User: An arginine juts from a glycine-rich loop at the end of my target, a chorismate mutase domain-containing protein from Gordonia. I have an 81-residue minibinder for the surrounding site.

Target: MRSGTSVRGKITSVSTSDDRPGAGSPFEPHAYGLDVDVDALPDDIEVLRREIDRMDALILAAIKQRSAVSKKIGRTRMASGGPRLVHSREVKVLERFSDLGQEGHTLAMLLLRLGRGPLGR

Starting binder: MSAAQKKFAKFLLKEVKILFKELKIIQKKKLSKLEREYGFDQIENLADLTEILAKKHKLPDKVFKAVEKFLKALEKAIKAS

A model of the two together, with the target as the first chain:
């Protein structure tokens, strides 16, 4: 997957994502405005704060959706008489956040807590 | 131990306290057998992840001891359920 399209430059028409694992691509940064070239943003605090507000809205929405999906996974497993949990999935979640270092693992643990079914609340 | 390690150790110790609270909730609620088993599995997995992270970040023994204490309490609760 290729990224780096600036919102200001609208390189989206130049930047193609056709090289990605095609139909299976779960994420397109430009579709969510995550390919913004930060260095090209104006040196205007109000503009930068609006970009932060936009990012925060995306993050919150993704967290809520992730939590809802995780809870549905738990219900689905219970309905099928689910087997013992295998840790490999949760370990992959931790690994996914390792790019952010120790703070990434803090964040991953919080996400796993939020995604627990109704019993853990 | 670095300041970052101390902060993370505090965070994981708080996580273990939360796991104890959740264990009490699972034990007290009227739950179906499957709901109770799922609840126990979830908090056991989080305890194991806590231990994995404590190893990865070379945290002090008190974190491992807290996880061990929780897992012993969990084992007793499973046997009693």
């Amino acid at each position: 997957m290729r990224s780096g399209t600036s919102v200001r430059g609208k390189i989206t028409s130049v930047s193609t994502s056709d090289d990605r694992p095609g139909a299976g691509s779960p994420f397109e940064p430009h579709a969510y405005g995550l390919d913004v070239d930060v260095d090209a943003l104006p040196d205007d605090i109000e503009v930068l704060r609006r970009e932060i507000d936009r990012m925060d809205a995306l993050i919150l929405a993704a967290i809520k959706q992730r939590s809802a999906v995780s809870k549905k996974i738990g219900r689905t497993r219970m309905a099928s008489g689910g087997p013992r949990l295998v840790h490999s999935r949760e370990v992959k979640v931790l690994e996914r956040f390792s790019d952010l270092g120790q703070e990434g693992h803090t964040l991953a643990m919080l996400l796993l807590r939020l995604g627990r079914g109704p019993l853990g609340r | 131990m670095s300041a970052a390690q101390k902060k993370f150790a505090k965070f994981l110790l708080k996580e273990v306290k939360i796991l104890f609270k959740e264990l009490k909730i699972i034990q007290k609620k009227k739950l179906s057998k499957l709901e109770r088993e799922y609840g126990f599995d979830q908090i056991e997995n989080l305890a194991d992840l806590t231990e994995i992270l404590a190893k990865k970040h070379k945290l002090p023994d008190k974190v491992f001891k807290a996880v061990e204490k929780f897992l012993k309490a969990l084992e007793k609760a499973i046997k009693a359920s």

Expert: That is the target's Arg116. All structures and outcomes here come from computation rather than experiment. Each variant is compared with the reference, the best design so far.

User: Binder Ile18 grazes target Arg113 and Arg116, while Leu53 rests against Leu94, His105 and Metagainst109's side chain. If I mutate isoleucine 18 to tyrosine and leucine 53 to threonine, does predicted binding go down?

Expert: Yes, it drops. Tyr18 leans on target Arg113, but Thr53 keeps only His105. Losing hydrophobic contact is a plausible cause, though neither mutation is tested alone.

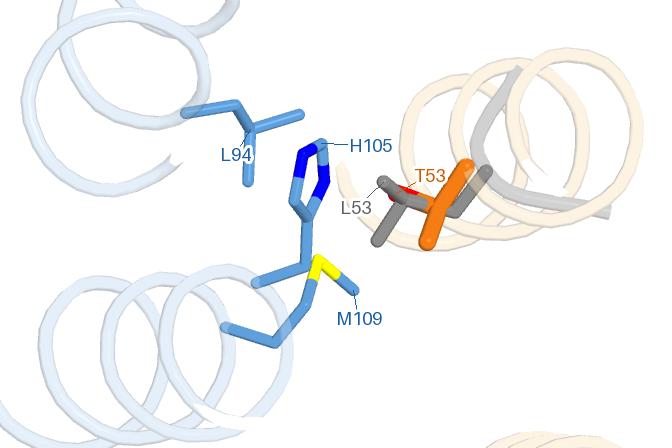
Leucine 53 to threonine, old side chain gray and new orange, with target Leu94, His105 and Met109 in blue. Only one of the repeated predictions is pictured each time, with dashes for its possible hydrogen bonds; the text counts only contacts that most of the models share.

User: Binder Glu15 forms a salt bridge with target Arg113, and Leu31, in a binder loop, touches target Leu119. Classify the predicted effect of glutamate 15 to alanine with leucine 31 to isoleucine.

Expert: Greatly decreased. The binder can no longer be placed reliably. The missing charge pair may matter, but the two effects cannot be separated.

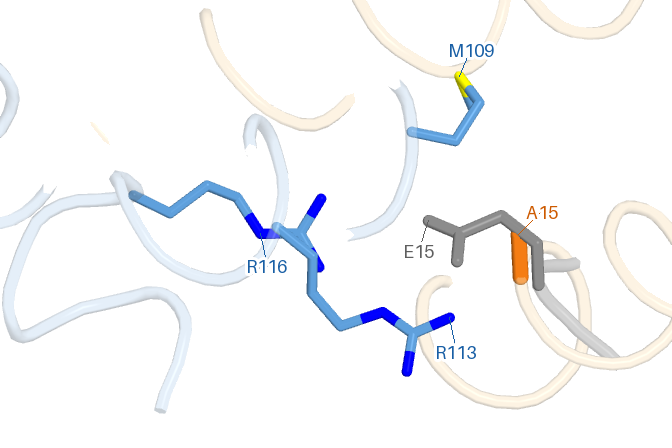
Glutamate 15 to alanine, overlaid on the reference pose near target Met109, Arg113 and Arg116.

User: Characterise lysine 29 to alanine, where the binder's loop brushes target Pro118.

Expert: Essentially unchanged predicted binding. Ala29 makes no lasting contact, suggesting the lysine contributes little in this design. The start remains the reference.

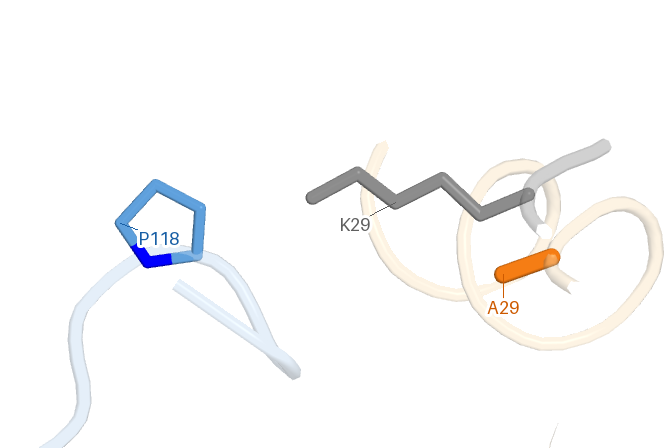
Lysine 29 to alanine beside target Pro118.

User: On the binder's second helix, Gln42 meets target Arg116 and Asp48 meets target His87. I'm considering ordering glutamine 42 to aspartate with aspartate 48 to serine. Better or worse?

Expert: Better; predicted binding improves, and both mutations enter the reference. Asp42 forms a salt bridge with Arg116, while Ser48 only skims His87. Binder Glu22 switches its salt bridge from Arg116 to Arg113, and binder Asn45 gains a hydrogen bond to target Glu90. Improved charge pairing may explain it, though this variant cannot apportion credit.

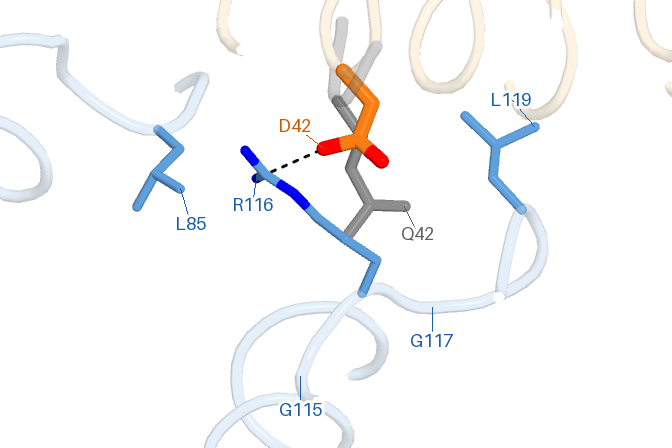
Glutamine 42 to aspartate near target Leu85, Arg116 and Gly117.

User: Binder Tyr38 lies against target Arg77 and Met78 and hydrogen-bonds to the backbone of Gly82. Tag tyrosine 38 to aspartate: better, worse or tie.

Expert: Worse, by a large predicted margin. Asp38 pairs with target Arg121 instead. That salt bridge apparently cannot replace a broad ring whose hydroxyl reaches the target's backbone.

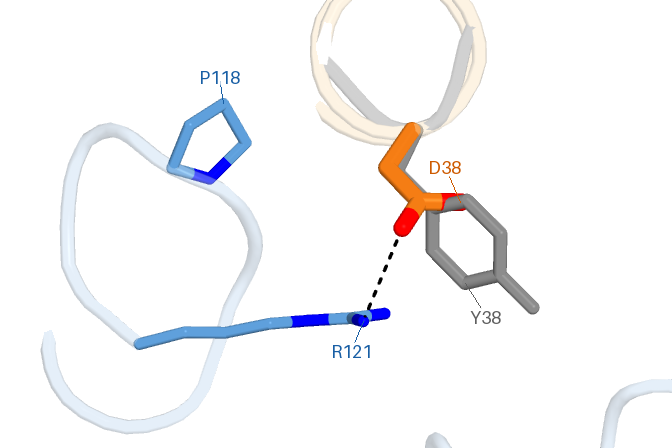
Tyrosine 38 to aspartate near target Pro118 and Arg121, with the reference overlaid on the new pose.

User: Binder His57 touches target Gln102 and hydrogen-bonds to His105. Quick check on histidine 57 to phenylalanine: gain, loss or wash?

Expert: A predicted loss. Phe57 still contacts His105, but its ring has no nitrogen for the hydrogen bond, which probably matters. The salt bridge from binder Asp42 to Arg116 also disappears.

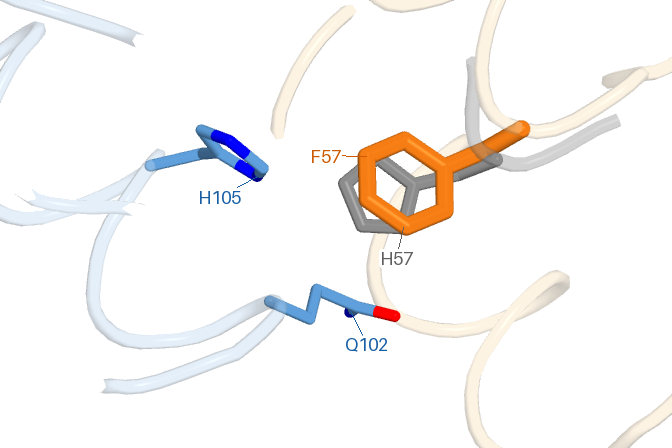
Histidine 57 to phenylalanine beside target Gln102 and His105.

User: Phe8, on the binder's first helix, sits against target Gln102 and Thr106. If I introduce phenylalanine 8 to valine, does predicted binding fall?

Expert: Yes, it falls. Valine seems too short to reach the target consistently. Binder Lys7 also loses its salt bridge to target Glu103, and binder Lys56 its contact with His105.

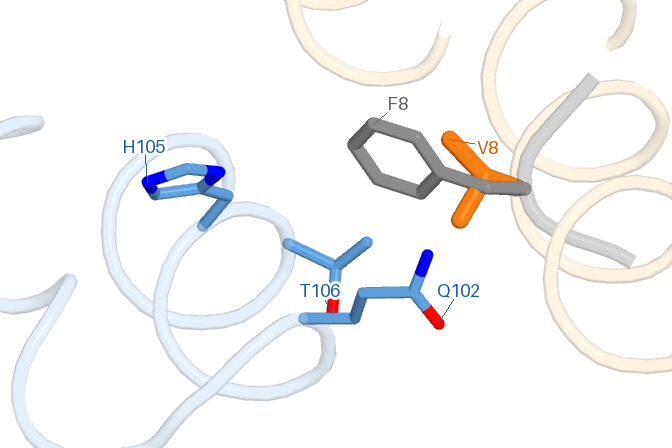
Phenylalanine 8 to valine with target Gln102, His105 and Thr106.

User: Glu35, on the binder's second helix, contacts target Met78. How would you classify glutamate 35 to tyrosine?

Expert: Predicted binding is sharply decreased. No dependable bound arrangement emerges, so contacts cannot explain it. The bulky ring may simply not fit.

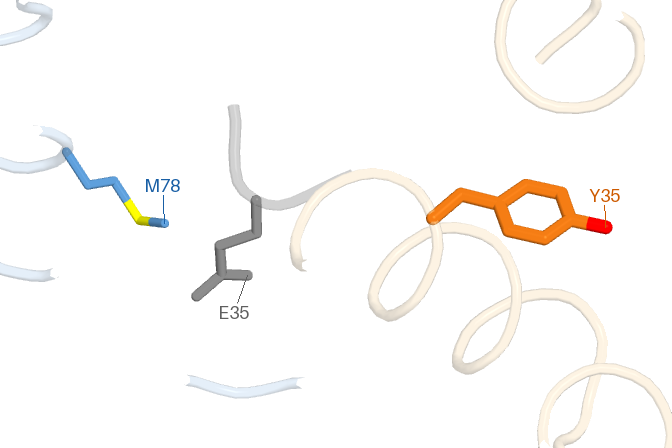
Glutamate 35 to tyrosine, overlaid on the reference pose beside target Met78.

User: Back at the binder ring facing target Gln102 and Thr106, characterise phenylalanine 8 to tyrosine.

Expert: Severely impaired binding is predicted. Tyr8 keeps Gln102 but loses Thr106, and binder Phe11 leaves target Met109. Binder Ala4 and Lys7 lose polar contacts, although Lys56 gains a salt bridge to target Glu95. The added hydroxyl probably disturbs how the first helix sits.

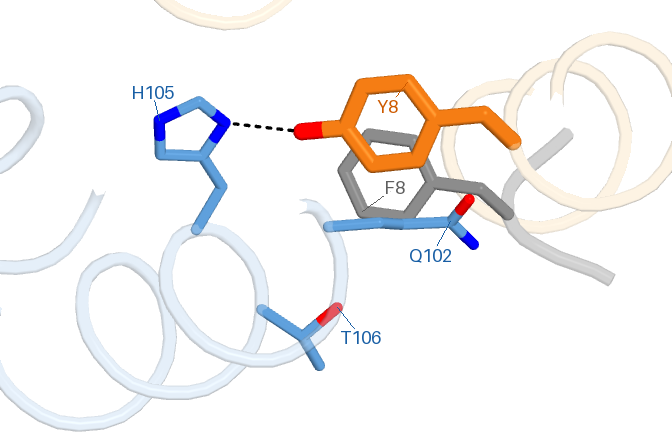
Phenylalanine 8 to tyrosine with target Gln102, His105 and Thr106.

User: Binder Gln5 only just reaches target Gln102. If I order glutamine 5 to asparagine, should I expect better or worse binding?

Expert: Better, in the prediction, so Asn5 joins the reference. It hydrogen-bonds to Gln102, while the backbone bond from binder Ala4 to that residue goes. The shorter side chain may position its amide more favorably. Farther along, binder Ile25 picks up target Leu119.

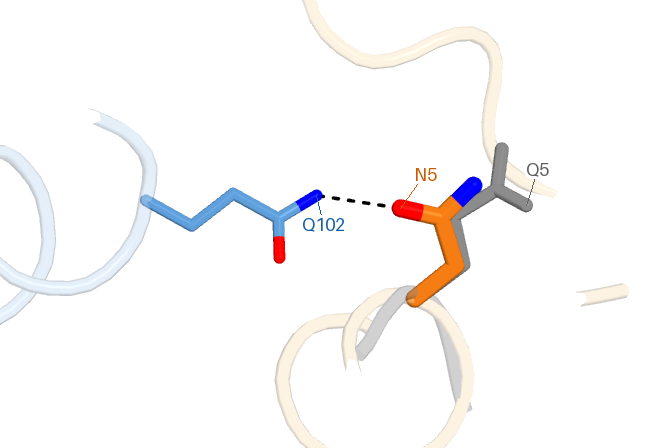
Glutamine 5 to asparagine beside target Gln102.

User: Binder Tyr38 now hydrogen-bonds to the backbone of target Gly82 and Pro83, still covering Arg77 and Met78. Tag tyrosine 38 to aspartate in this background.

Expert: Far worse predicted binding again. Asp38 retains only Met78; binder Phe8 loses target Thr106, and binder Asn45 loses Glu90. Aspartate seems too short and polar for this patch.

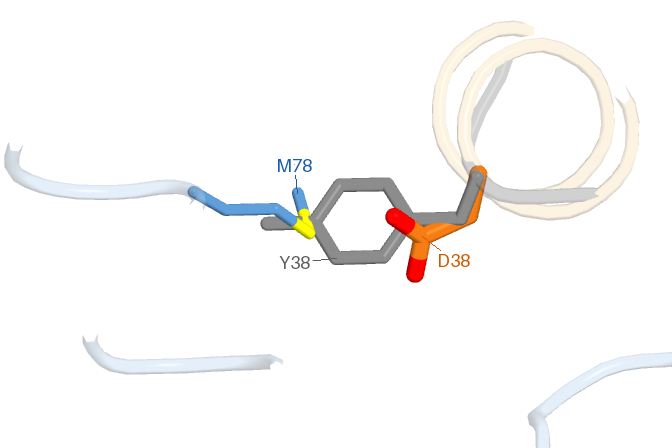
Tyrosine 38 to aspartate near target Met78, with the reference overlaid on the new pose.

User: Ile25, late in the binder's first helix, touches target Leu119. Isoleucine 25 to asparagine: gain, loss or wash?

Expert: A predicted gain, carried into the reference. Asn25 nestles against target Gly120 and hydrogen-bonds to its backbone, while binder Glu35 takes up contact with Leu119. Glycine leaves its backbone accessible, which likely suits an amide better than a hydrocarbon.

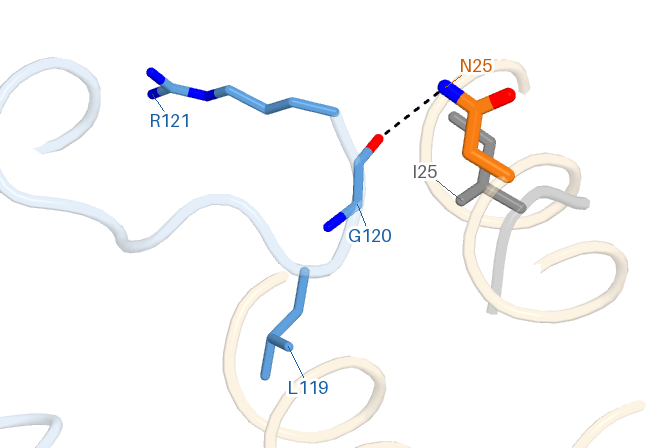
Isoleucine 25 to asparagine with target Leu119, Gly120 and Arg121.

User: Binder Asp42 currently rests on target Arg116. If I revert aspartate 42 to glutamine, does predicted binding go down?

Expert: Yes, it drops. Gln42 still touches Arg116, and binder Asp41 even gains a salt bridge to target Arg77, but binder Glu15 fits less closely against Arg113. This isolates position 42 and suggests that negative charge helps near Arg116, even without a steady salt bridge.

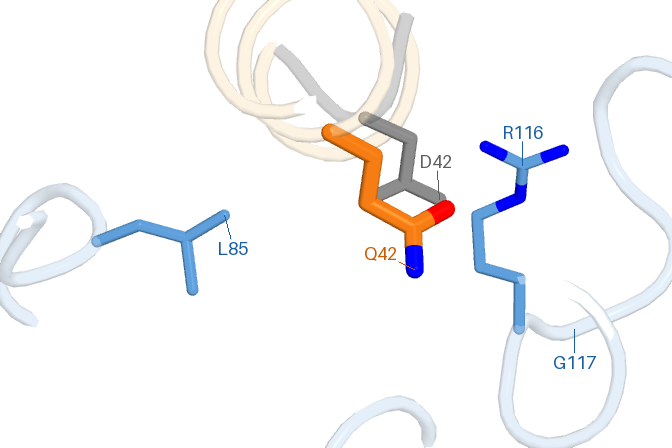
Aspartate 42 to glutamine near target Leu85, Arg116 and Gly117.

User: Binder Glu44 makes glancing contact with target Arg84. Classify glutamate 44 to tryptophan.

Expert: Predicted binding is about unchanged, so Glu44 stays. Trp44 merely grazes target His87, suggesting a position at the rim where extra bulk buys little.

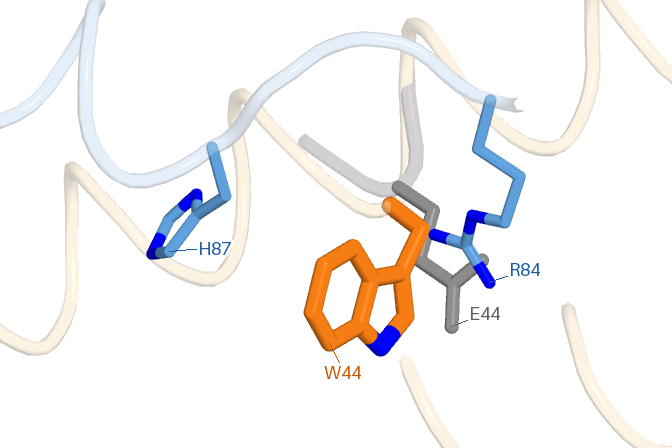
Glutamate 44 to tryptophan with target Arg84 and His87.

User: Binder Thr50 lightly touches target Met109. Characterise threonine 50 to lysine.

Expert: Strongly impaired predicted binding, with no reliable placement of the binder. A long, charged side chain might disrupt the neighboring hydrophobic patch, but there are no contacts to confirm that.

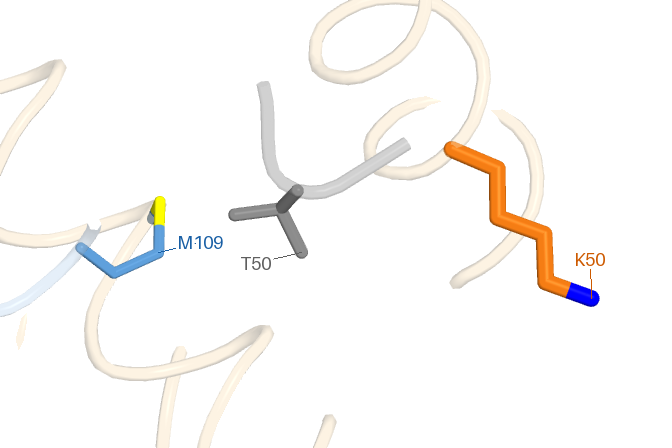
Threonine 50 to lysine, overlaid on the reference pose beside target Met109.

User: Binder Asn25 bonds to target Gly120, while binder Tyr38 covers Arg77 and Met78 and bonds to the backbone of Arg77 and Gly82. Would asparagine 25 to lysine with tyrosine 38 to alanine be a better or worse order?

Expert: Worse; predicted binding drops. Lys25 finds no stable partner, Ala38 keeps only Met78, and binder Asn45 loses a hydrogen bond to target His87. Both mutations remove bonds to the target's backbone, so either could be responsible.

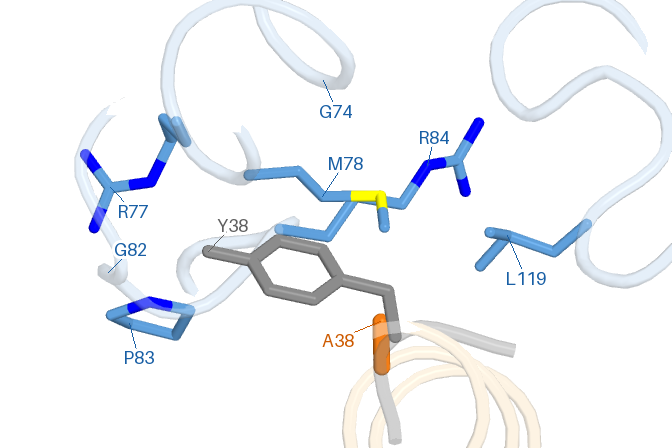
Tyrosine 38 to alanine near target Arg77, Met78 and Gly82.

User: Which design ranks highest overall?

Expert: The one carrying glutamine 5 to asparagine, isoleucine 25 to asparagine, glutamine 42 to aspartate and aspartate 48 to serine. Its predicted binding is far better than the start's, and its interface is modelled confidently.

Final binder: MSAANKKFAKFLLKEVKILFKELKNIQKKKLSKLEREYGFDDIENLASLTEILAKKHKLPDKVFKAVEKFLKALEKAIKAS

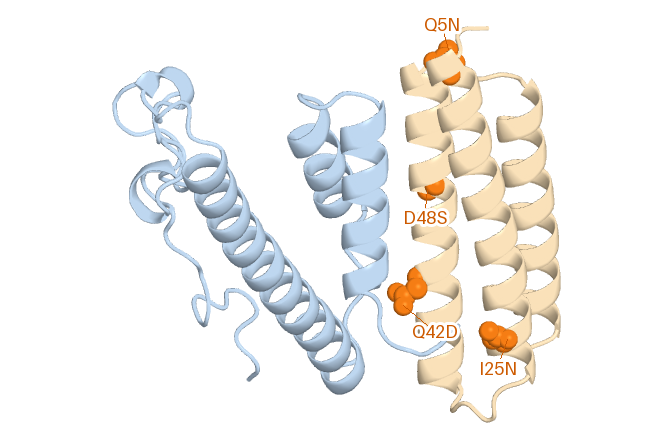
The final complex, target pale blue and binder pale orange, with side chains that differ from the start as orange spheres.

User: What does this target want from a binder?

Expert: The predictions favor hydrophobic contact with the target's helices: binder Leu49 and Leu53 against Leu94 and Met109, and binder Phe8 and Phe11 around Thr106. They also favor acidic side chains facing the arginines, with binder Glu15 and Glu22 at Arg113 and Asp42 at Arg116.

Around these, they favor well-placed hydrogen bonds. Binder Tyr38 combines a ring over target Met78 with bonds to the nearby backbone, and binder Asn25 meets the backbone of Gly120. Binder Asn5 and His57 engage target Gln102, with His57 also reaching His105, while binder Asn45 and Ser48 bond to His87.

They argue against valine or tyrosine at binder position 8, tyrosine at 35, aspartate at 38, glutamine at 42, lysine at 50 and phenylalanine at 57.